User: I have a 74-residue minibinder against an ASCH domain-containing protein from the Bacteroidota/Chlorobiota group.

Target: METLDFETNWNGGKLNMDCFTTFRLHNPKKYAVGNSLIISLKGTPIKEAIIMQIKKVKLSEVNEFMAHIDTGYNREEFAKIVKKMYKNIENIENQDFDFMLLKTTRKIPTLFEKD

Starting design: EEEEEDEEDMTLEEAIEKAYSLGAILFFYAGSSDGEEIRKKFAPLIKKLKKFYKKNRDKLTESERLVFEFVINN

Here is the predicted structure of the unmutated complex.
Amino acid sequence: METLDFETNWNGGKLNMDCFTTFRLHNPKKYAVGNSLIISLKGTPIKEAIIMQIKKVKLSEVNEFMAHIDTGYNREEFAKIVKKMYKNIENIENQDFDFMLLKTTRKIPTLFEKD
Amino acid sequence: EEEEEDEEDMTLEEAIEKAYSLGAILFFYAGSSDGEEIRKKFAPLIKKLKKFYKKNRDKLTESERLVFEFVINN
Repeated sequence: METLDFETNWNGGKLNMDCFTTFRLHNPKKYAVGNSLIISLKGTPIKEAIIMQIKKVKLSEVNEFMAHIDTGYNREEFAKIVKKMYKNIENIENQDFDFMLLKTTRKIPTLFEKD
Repeated sequence: EEEEEDEEDMTLEEAIEKAYSLGAILFFYAGSSDGEEIRKKFAPLIKKLKKFYKKNRDKLTESERLVFEFVINN
């Protein structure tokens, strides 16, 4: 089971939601409908999720709804975030991305939450 | 005795989380018979979110309003 890492809990907490999205550089070996992923926030596993659907898109195909539902930012700011995350990729506009719908399957209790 | 309308069943945070979760689902299944079945299945939640939005729209960000509008409109 592969891990999907997040540096921030976008949208004021999308990773707390039952269903949520993510936008990642195309990787058909890692991202396929039915694959389960460990969701990690700043290195800490917080849940497991299953990939329900994938839309393969280019950055230019991201609309306002996709940007807002994924990050809470408009399309223009979304593009800046993506370009910063993938700053080492030339011609980012021609790259394929996986826009994915994830559904929570199991919440992972943190070992640090003690009574 | 008052009829406590249940428009306050959800906190602001809870309503936003439900709208975003359902909005993501609806976006991916839009334009298919699955999308119609999903809207039918979640009709009670959509009704609650519509009522919440009517009362609380001014408390939401532009981003949140966009997602709510997507969810509550047919």

How does it sit?

Model: Every structure and outcome here is computed, with effects on binding read from modelled complexes rather than measured. The binder engages through helices 1 and 3. On helix 1, F28 lies against target Q53, K55, F99, M100 and L101, and F27 against target K55, F65, M66 and F99. Binder Y20 hydrogen-bonds to target N11, and binder S21 to the target's C19 backbone. On helix 3, S63 hydrogen-bonds to target H68, while binder L66, V67 and F70 cover the target helix bearing F65, H68 and I69. This is the initial working design.

User: What happens with E17Q and A24K?

Model: The candidate underperforms in silico. Binder Q17 meets target M17 as the glutamate does. Where A24 only grazes the target, K24 leans on target T21 and I69 and hydrogen-bonds to the C19 backbone, but binder S21 loses its own bond there. A charge may be poorly suited to this largely nonpolar spot.

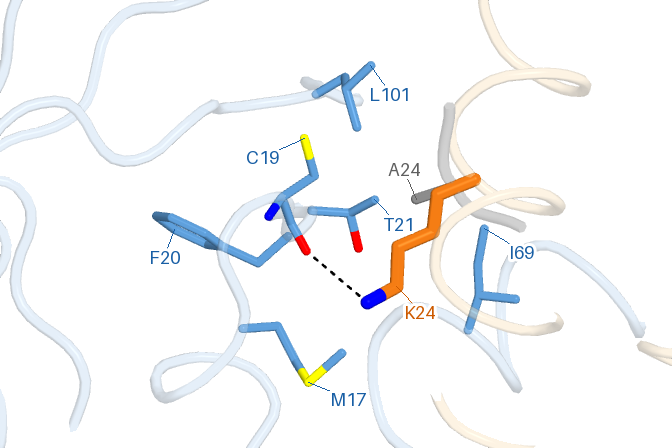
A24K near target C19, T21 and I69, with the old side chain gray, the new one orange and target residues blue. Dashes in these pictures mark polar contacts in a single prediction; the text goes by what most predictions agree on, which may be fewer bonds.

User: And S21V, F28Y and L66F?

Model: In silico, they underperform by a wide margin. Binder V21 has no hydroxyl to bond with target C19, and binder F66 misses target H68. Y28 gains hydrogen bonds to the backbone of target F99 and M100 but loses K55. Those bonds may not repay the cost of burying a hydroxyl, though any of the edits could be responsible.

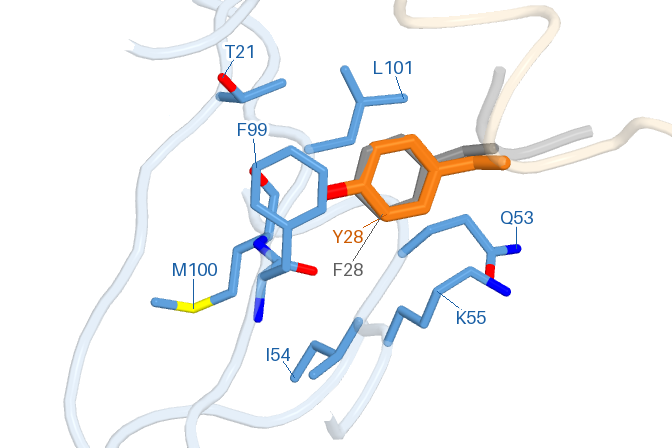
F28Y among target Q53, K55, F99, M100 and L101.

User: How about Y20A with F70Y?

Model: This pair underperforms in silico. Binder Y70 keeps the contact with target F65, but A20 gives up the tyrosine's hydrogen bond to target N11 and its contacts with M17 and I69. That lost reach is the likelier cause.

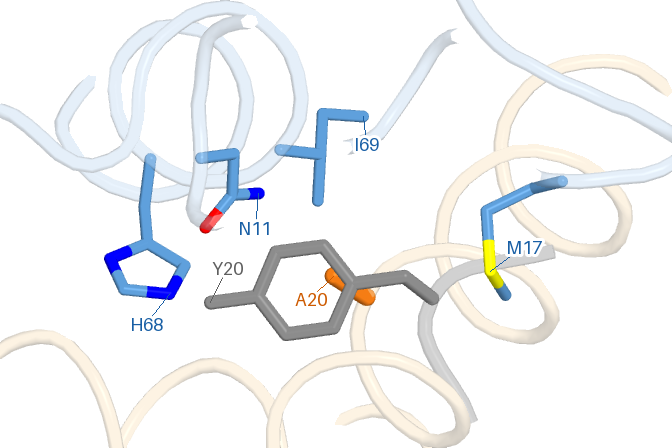
Y20A beside target N11, M17 and I69.

User: What do A24I, V67K and F70M do?

Model: Together they underperform in silico. Binder I24 fills out against target C19, F20, T21, I69 and L101, and M70 touches target F65 and I69. K67, however, trades the valine's nonpolar contact with target I69 for a hydrogen bond to N11, which may offset the added packing.

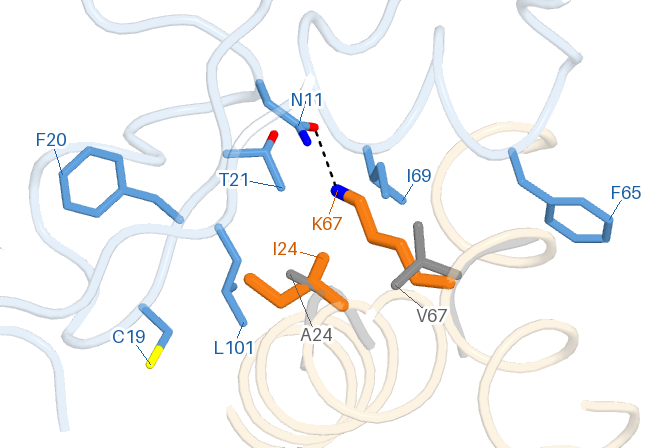
A24I and V67K with target N11, C19, T21 and I69.

User: What about F28R and F70Y?

Model: That candidate underperforms badly in silico. It has no reliably predicted placement, so its contacts cannot be read. Arginine plausibly fits poorly where the binder's phenyl ring lies against target F99, M100 and L101.

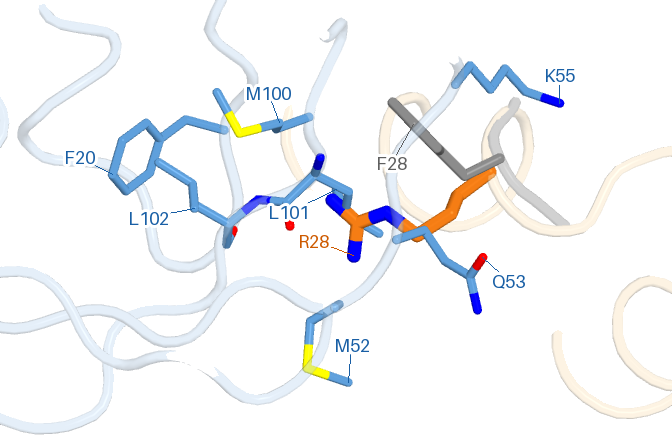
F28R laid onto the earlier design's pose, near target Q53, K55, M100 and L101.

User: And F28H, S63T and F70L?

Model: They underperform heavily in silico, and the binder's position is again uncertain. Histidine is a smaller, more polar ring that may not replace binder F28 well, but the other edits could contribute.

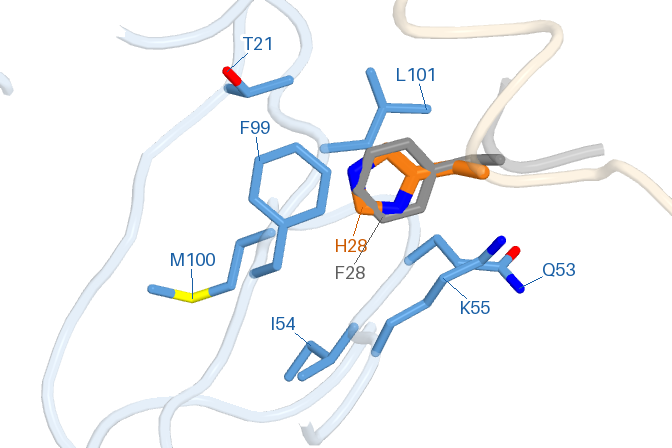
F28H with target Q53, K55, F99 and L101.

User: How do Y20L, Y29F and S63K fare?

Model: The working design stays, as these underperform sharply in silico. Binder F29 adds contact with target L101, but L20 loses the hydrogen bond to target N11, and K63 the one to target H68. Binder L66 and V67 also slip off target H68 and I69, suggesting that helix 3 sits less snugly.

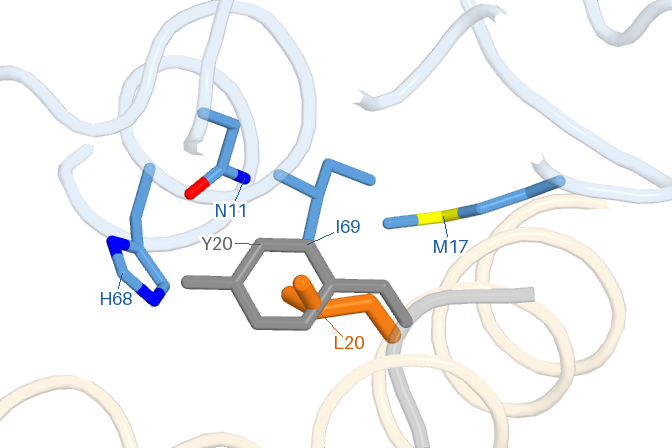
Y20L near target N11, M17 and I69.

User: What of A24M, V67I and F70Y?

Model: This candidate outperforms in silico and becomes the working design, carrying all three edits forward. Binder M24 reaches target C19, F20, T21, I69 and L101, a patch the alanine hardly touches. I67 extends the valine's contact with target I69 to F65 and H68, and Y70 stays on target F65. Fuller nonpolar packing probably outweighs the loss of binder S21's hydrogen bond and I25's contact at target C19, though no edit can be credited alone.

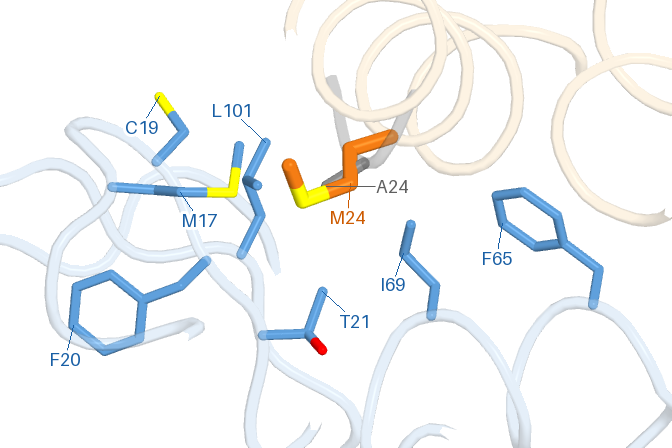
A24M among target C19, F20, T21, I69 and L101.

User: What follows from Y20I and I67L?

Model: They underperform by a large margin in silico. Binder I20 still meets target M17 and I69, but L67 loses target H68. Binder S63 also drops a hydrogen bond that it makes to the target's G72 backbone in the working design. Leucine's different branching may unsettle helix 3.

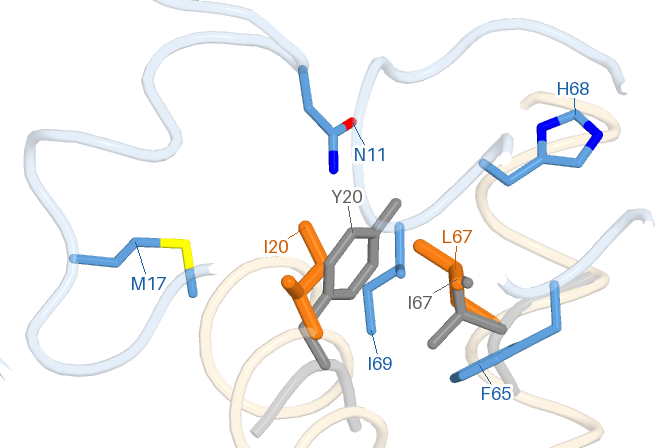
I67L and Y20I with target M17, F65, H68 and I69.

User: And M24R with F27W?

Model: In silico, the pair underperforms. Binder R24 hydrogen-bonds to the backbone of target C19 and I69 but gives up the methionine's packing against C19 and L101. W27 keeps the phenylalanine's partners, while binder S63 loses its bond to target G72. As with lysine, a charge at binder position 24 may cost more than its hydrogen bonds return.

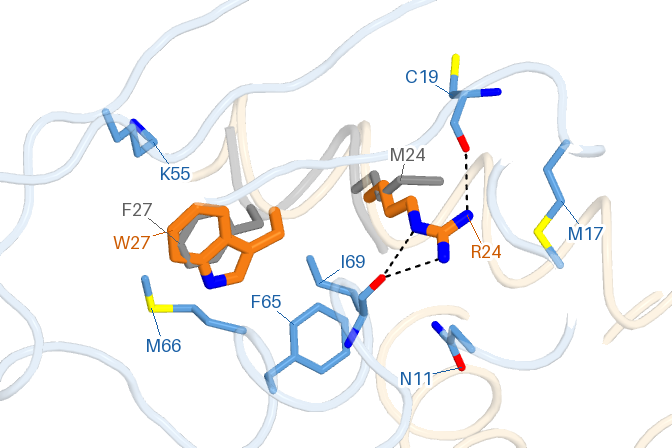
M24R and F27W near target C19, K55, F65, M66 and I69.

User: What about E17D and F27I?

Model: These underperform severely in silico. Binder D17, like the glutamate, only brushes target M17. I27 keeps target F65 and M66, adds I69 and bonds through its backbone to K55, but no longer rests against K55 or F99. A flat ring probably spans this site better than a short, branched side chain.

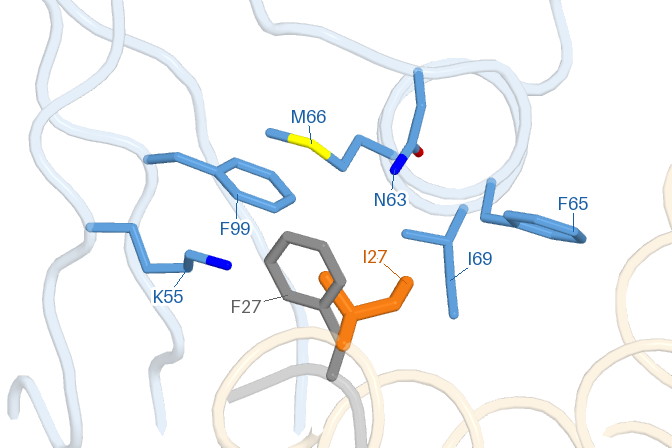
F27I among target K55, F65, M66, I69 and F99.

User: And F27L with F28H?

Model: The candidate falls far behind, underperforming in silico with no dependable binding arrangement. Replacing both of these binder phenylalanines probably removes much of the nonpolar surface that seats helix 1.

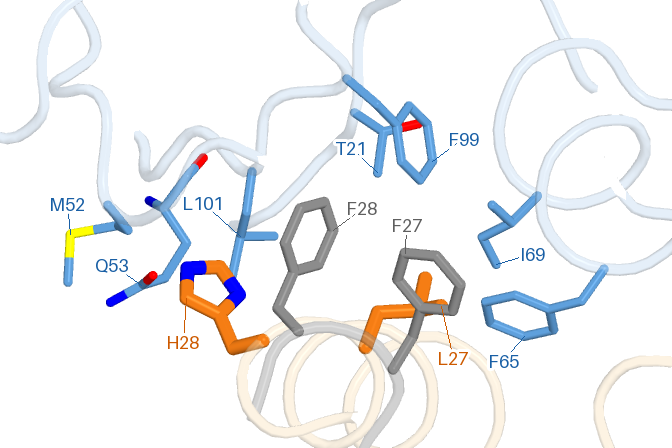
F27L and F28H laid onto the earlier design's pose, near target Q53, F65, F99 and L101.

User: How do Y29H, S63T and Y70F compare?

Model: They underperform in silico. Binder T63 preserves the hydrogen bonds to target H68 and G72, and F70 remains on target F65. The clearest loss is at binder position 29, where tyrosine lies against target Q53 and L101 but histidine only skims Q53.

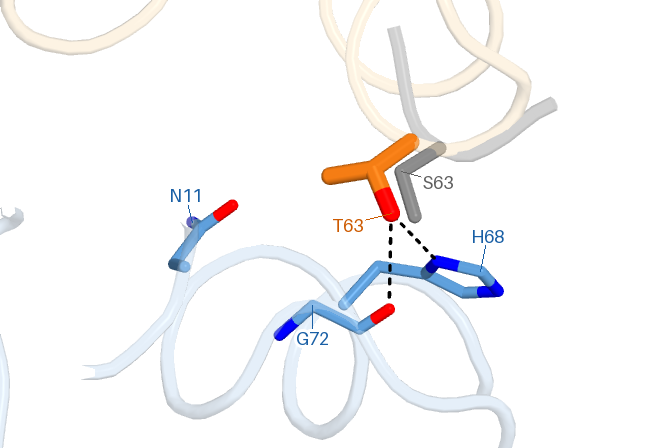
S63T beside target H68 and G72.

User: What happens with S63Q, L66T and Y70M?

Model: In silico, this set underperforms greatly. Binder Q63 touches target H68 without the serine's hydrogen bonds. T66 makes no lasting contact where leucine meets target E64, F65 and H68, and binder I67 loses target I69. Although M70 still reaches target F65, helix 3 appears to lose much of its hold.

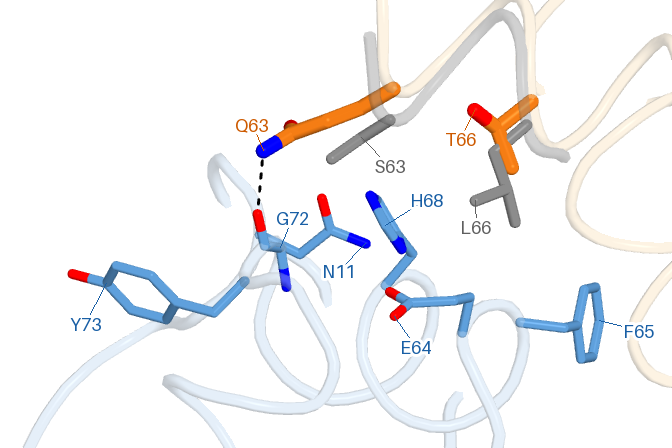
S63Q and L66T with target E64, F65, H68 and G72.

User: And F28H with Y70E?

Model: They underperform by a long way in silico. Binder H28 keeps most of the phenylalanine's neighbors and bonds to the target's F99 backbone, but loses K55. E70 still touches target F65, now offering a charge in place of a ring. Both edits make nonpolar contacts more polar, which may explain the drop.

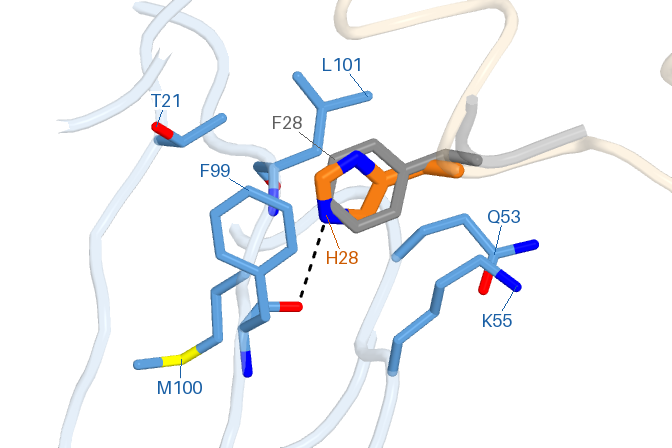
F28H among target Q53, K55, F99, M100 and L101.

User: What do F27W and L66R give?

Model: A candidate that underperforms in silico. Binder W27 meets the same target residues as phenylalanine, and R66 keeps target E64 and H68 while losing F65. The contacts do not settle whether bulk or charge is the problem.

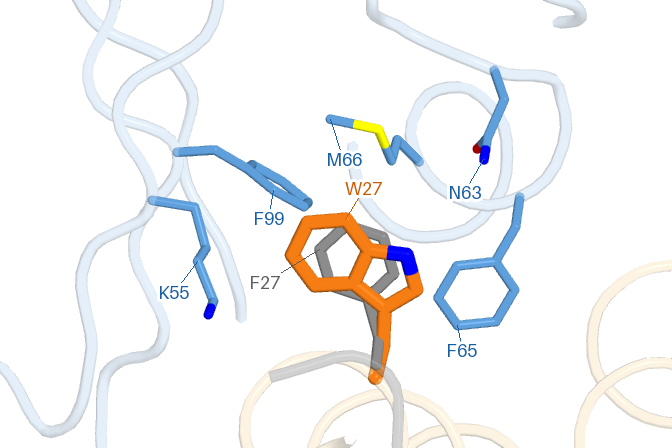
F27W against target K55, F65, M66 and F99.

User: How about S63L and Y70W?

Model: This pair underperforms steeply in silico. Binder W70 stays on target F65, but the side chain of L63 cannot make the serine's hydrogen bonds to target H68 and G72. Binder L66 also leaves target H68. A small hydroxyl at position 63 seems to help hold helix 3 in place.

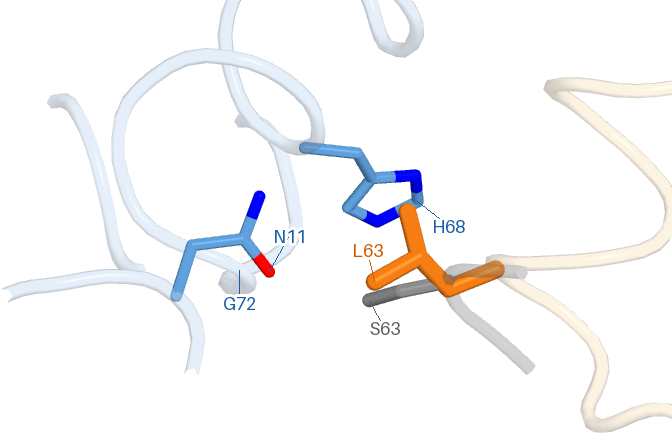
S63L near target H68 and G72.

User: And Y20K with L66V?

Model: The candidate outperforms in silico, so both edits pass into the working design. Binder Y20 has no bond to target N11 in the preceding design. K20 hydrogen-bonds to both the side chain and backbone of N11, while still lying along target M17 and I69. Binder V66 keeps target E64 and H68 but gives up F65. Lysine's nonpolar stem and polar tip offer a plausible reason for the gain, though its effect is not isolated.

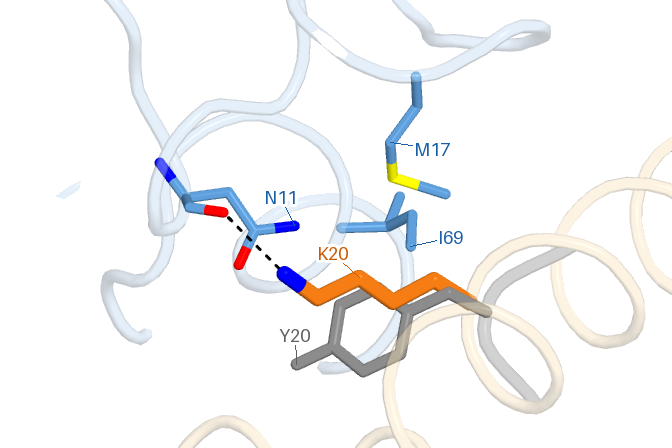
Y20K with target N11, M17 and I69.

User: What about E17M, G23A and F42V?

Model: They underperform in silico, leaving the working design unchanged. Binder M17 and A23 turn glancing contacts with target M17 and F65, respectively, into closer ones, so the interface does not explain the result. Binder position 42, on helix 2, has no consistent target contact before or after, and shrinking it might disturb the binder's own fold.

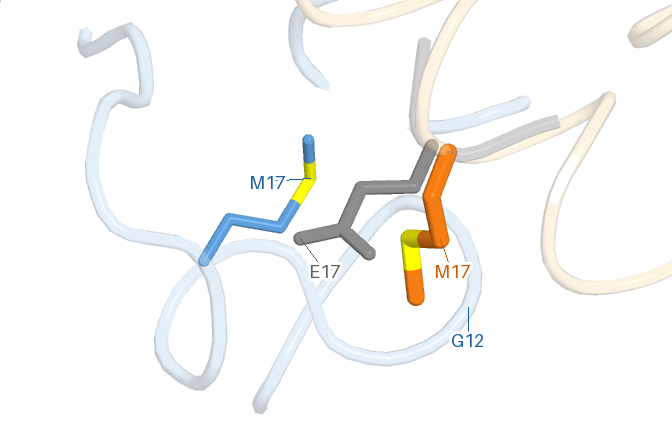
E17M beside target G12 and M17.

User: Which design comes out best overall?

Model: The one carrying Y20K, A24M, L66V, V67I and F70Y. It far outperforms the starting design in silico, and its interface is predicted with confidence.

Final design: EEEEEDEEDMTLEEAIEKAKSLGMILFFYAGSSDGEEIRKKFAPLIKKLKKFYKKNRDKLTESERVIFEYVINN

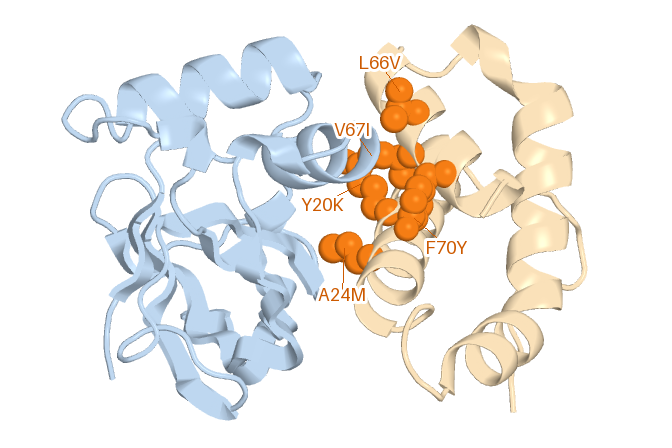
The whole final complex, with the target pale blue, the binder pale orange and side chains that differ from the start as orange spheres.

User: So what does this target want from a binder?

Model: On helix 1, the predictions favor phenylalanines at 27 and 28, covering the target surface formed by Q53, K55, F65, M66 and F99 through L101. Every candidate replacing either underperforms, heavily so whenever binder F28 changes. They favor methionine at binder 24, between target C19, I69 and L101, lysine at binder 20 to reach target N11, and tyrosine at binder 29 against target Q53 and L101.

On helix 3, they favor serine at 63, bonding to target H68 and G72. Valine at binder 66 and isoleucine at 67 supply compact nonpolar contact around target H68 and I69, and tyrosine at binder 70 covers target F65.

The predictions argue against charge at binder 24, polar or aliphatic replacements for the paired phenylalanines, purely nonpolar side chains at binder 20 and long ones at 63. Extra hydrogen bonds seem not to compensate for lost nonpolar packing. Because the edits all come in combinations, each preference remains an inference.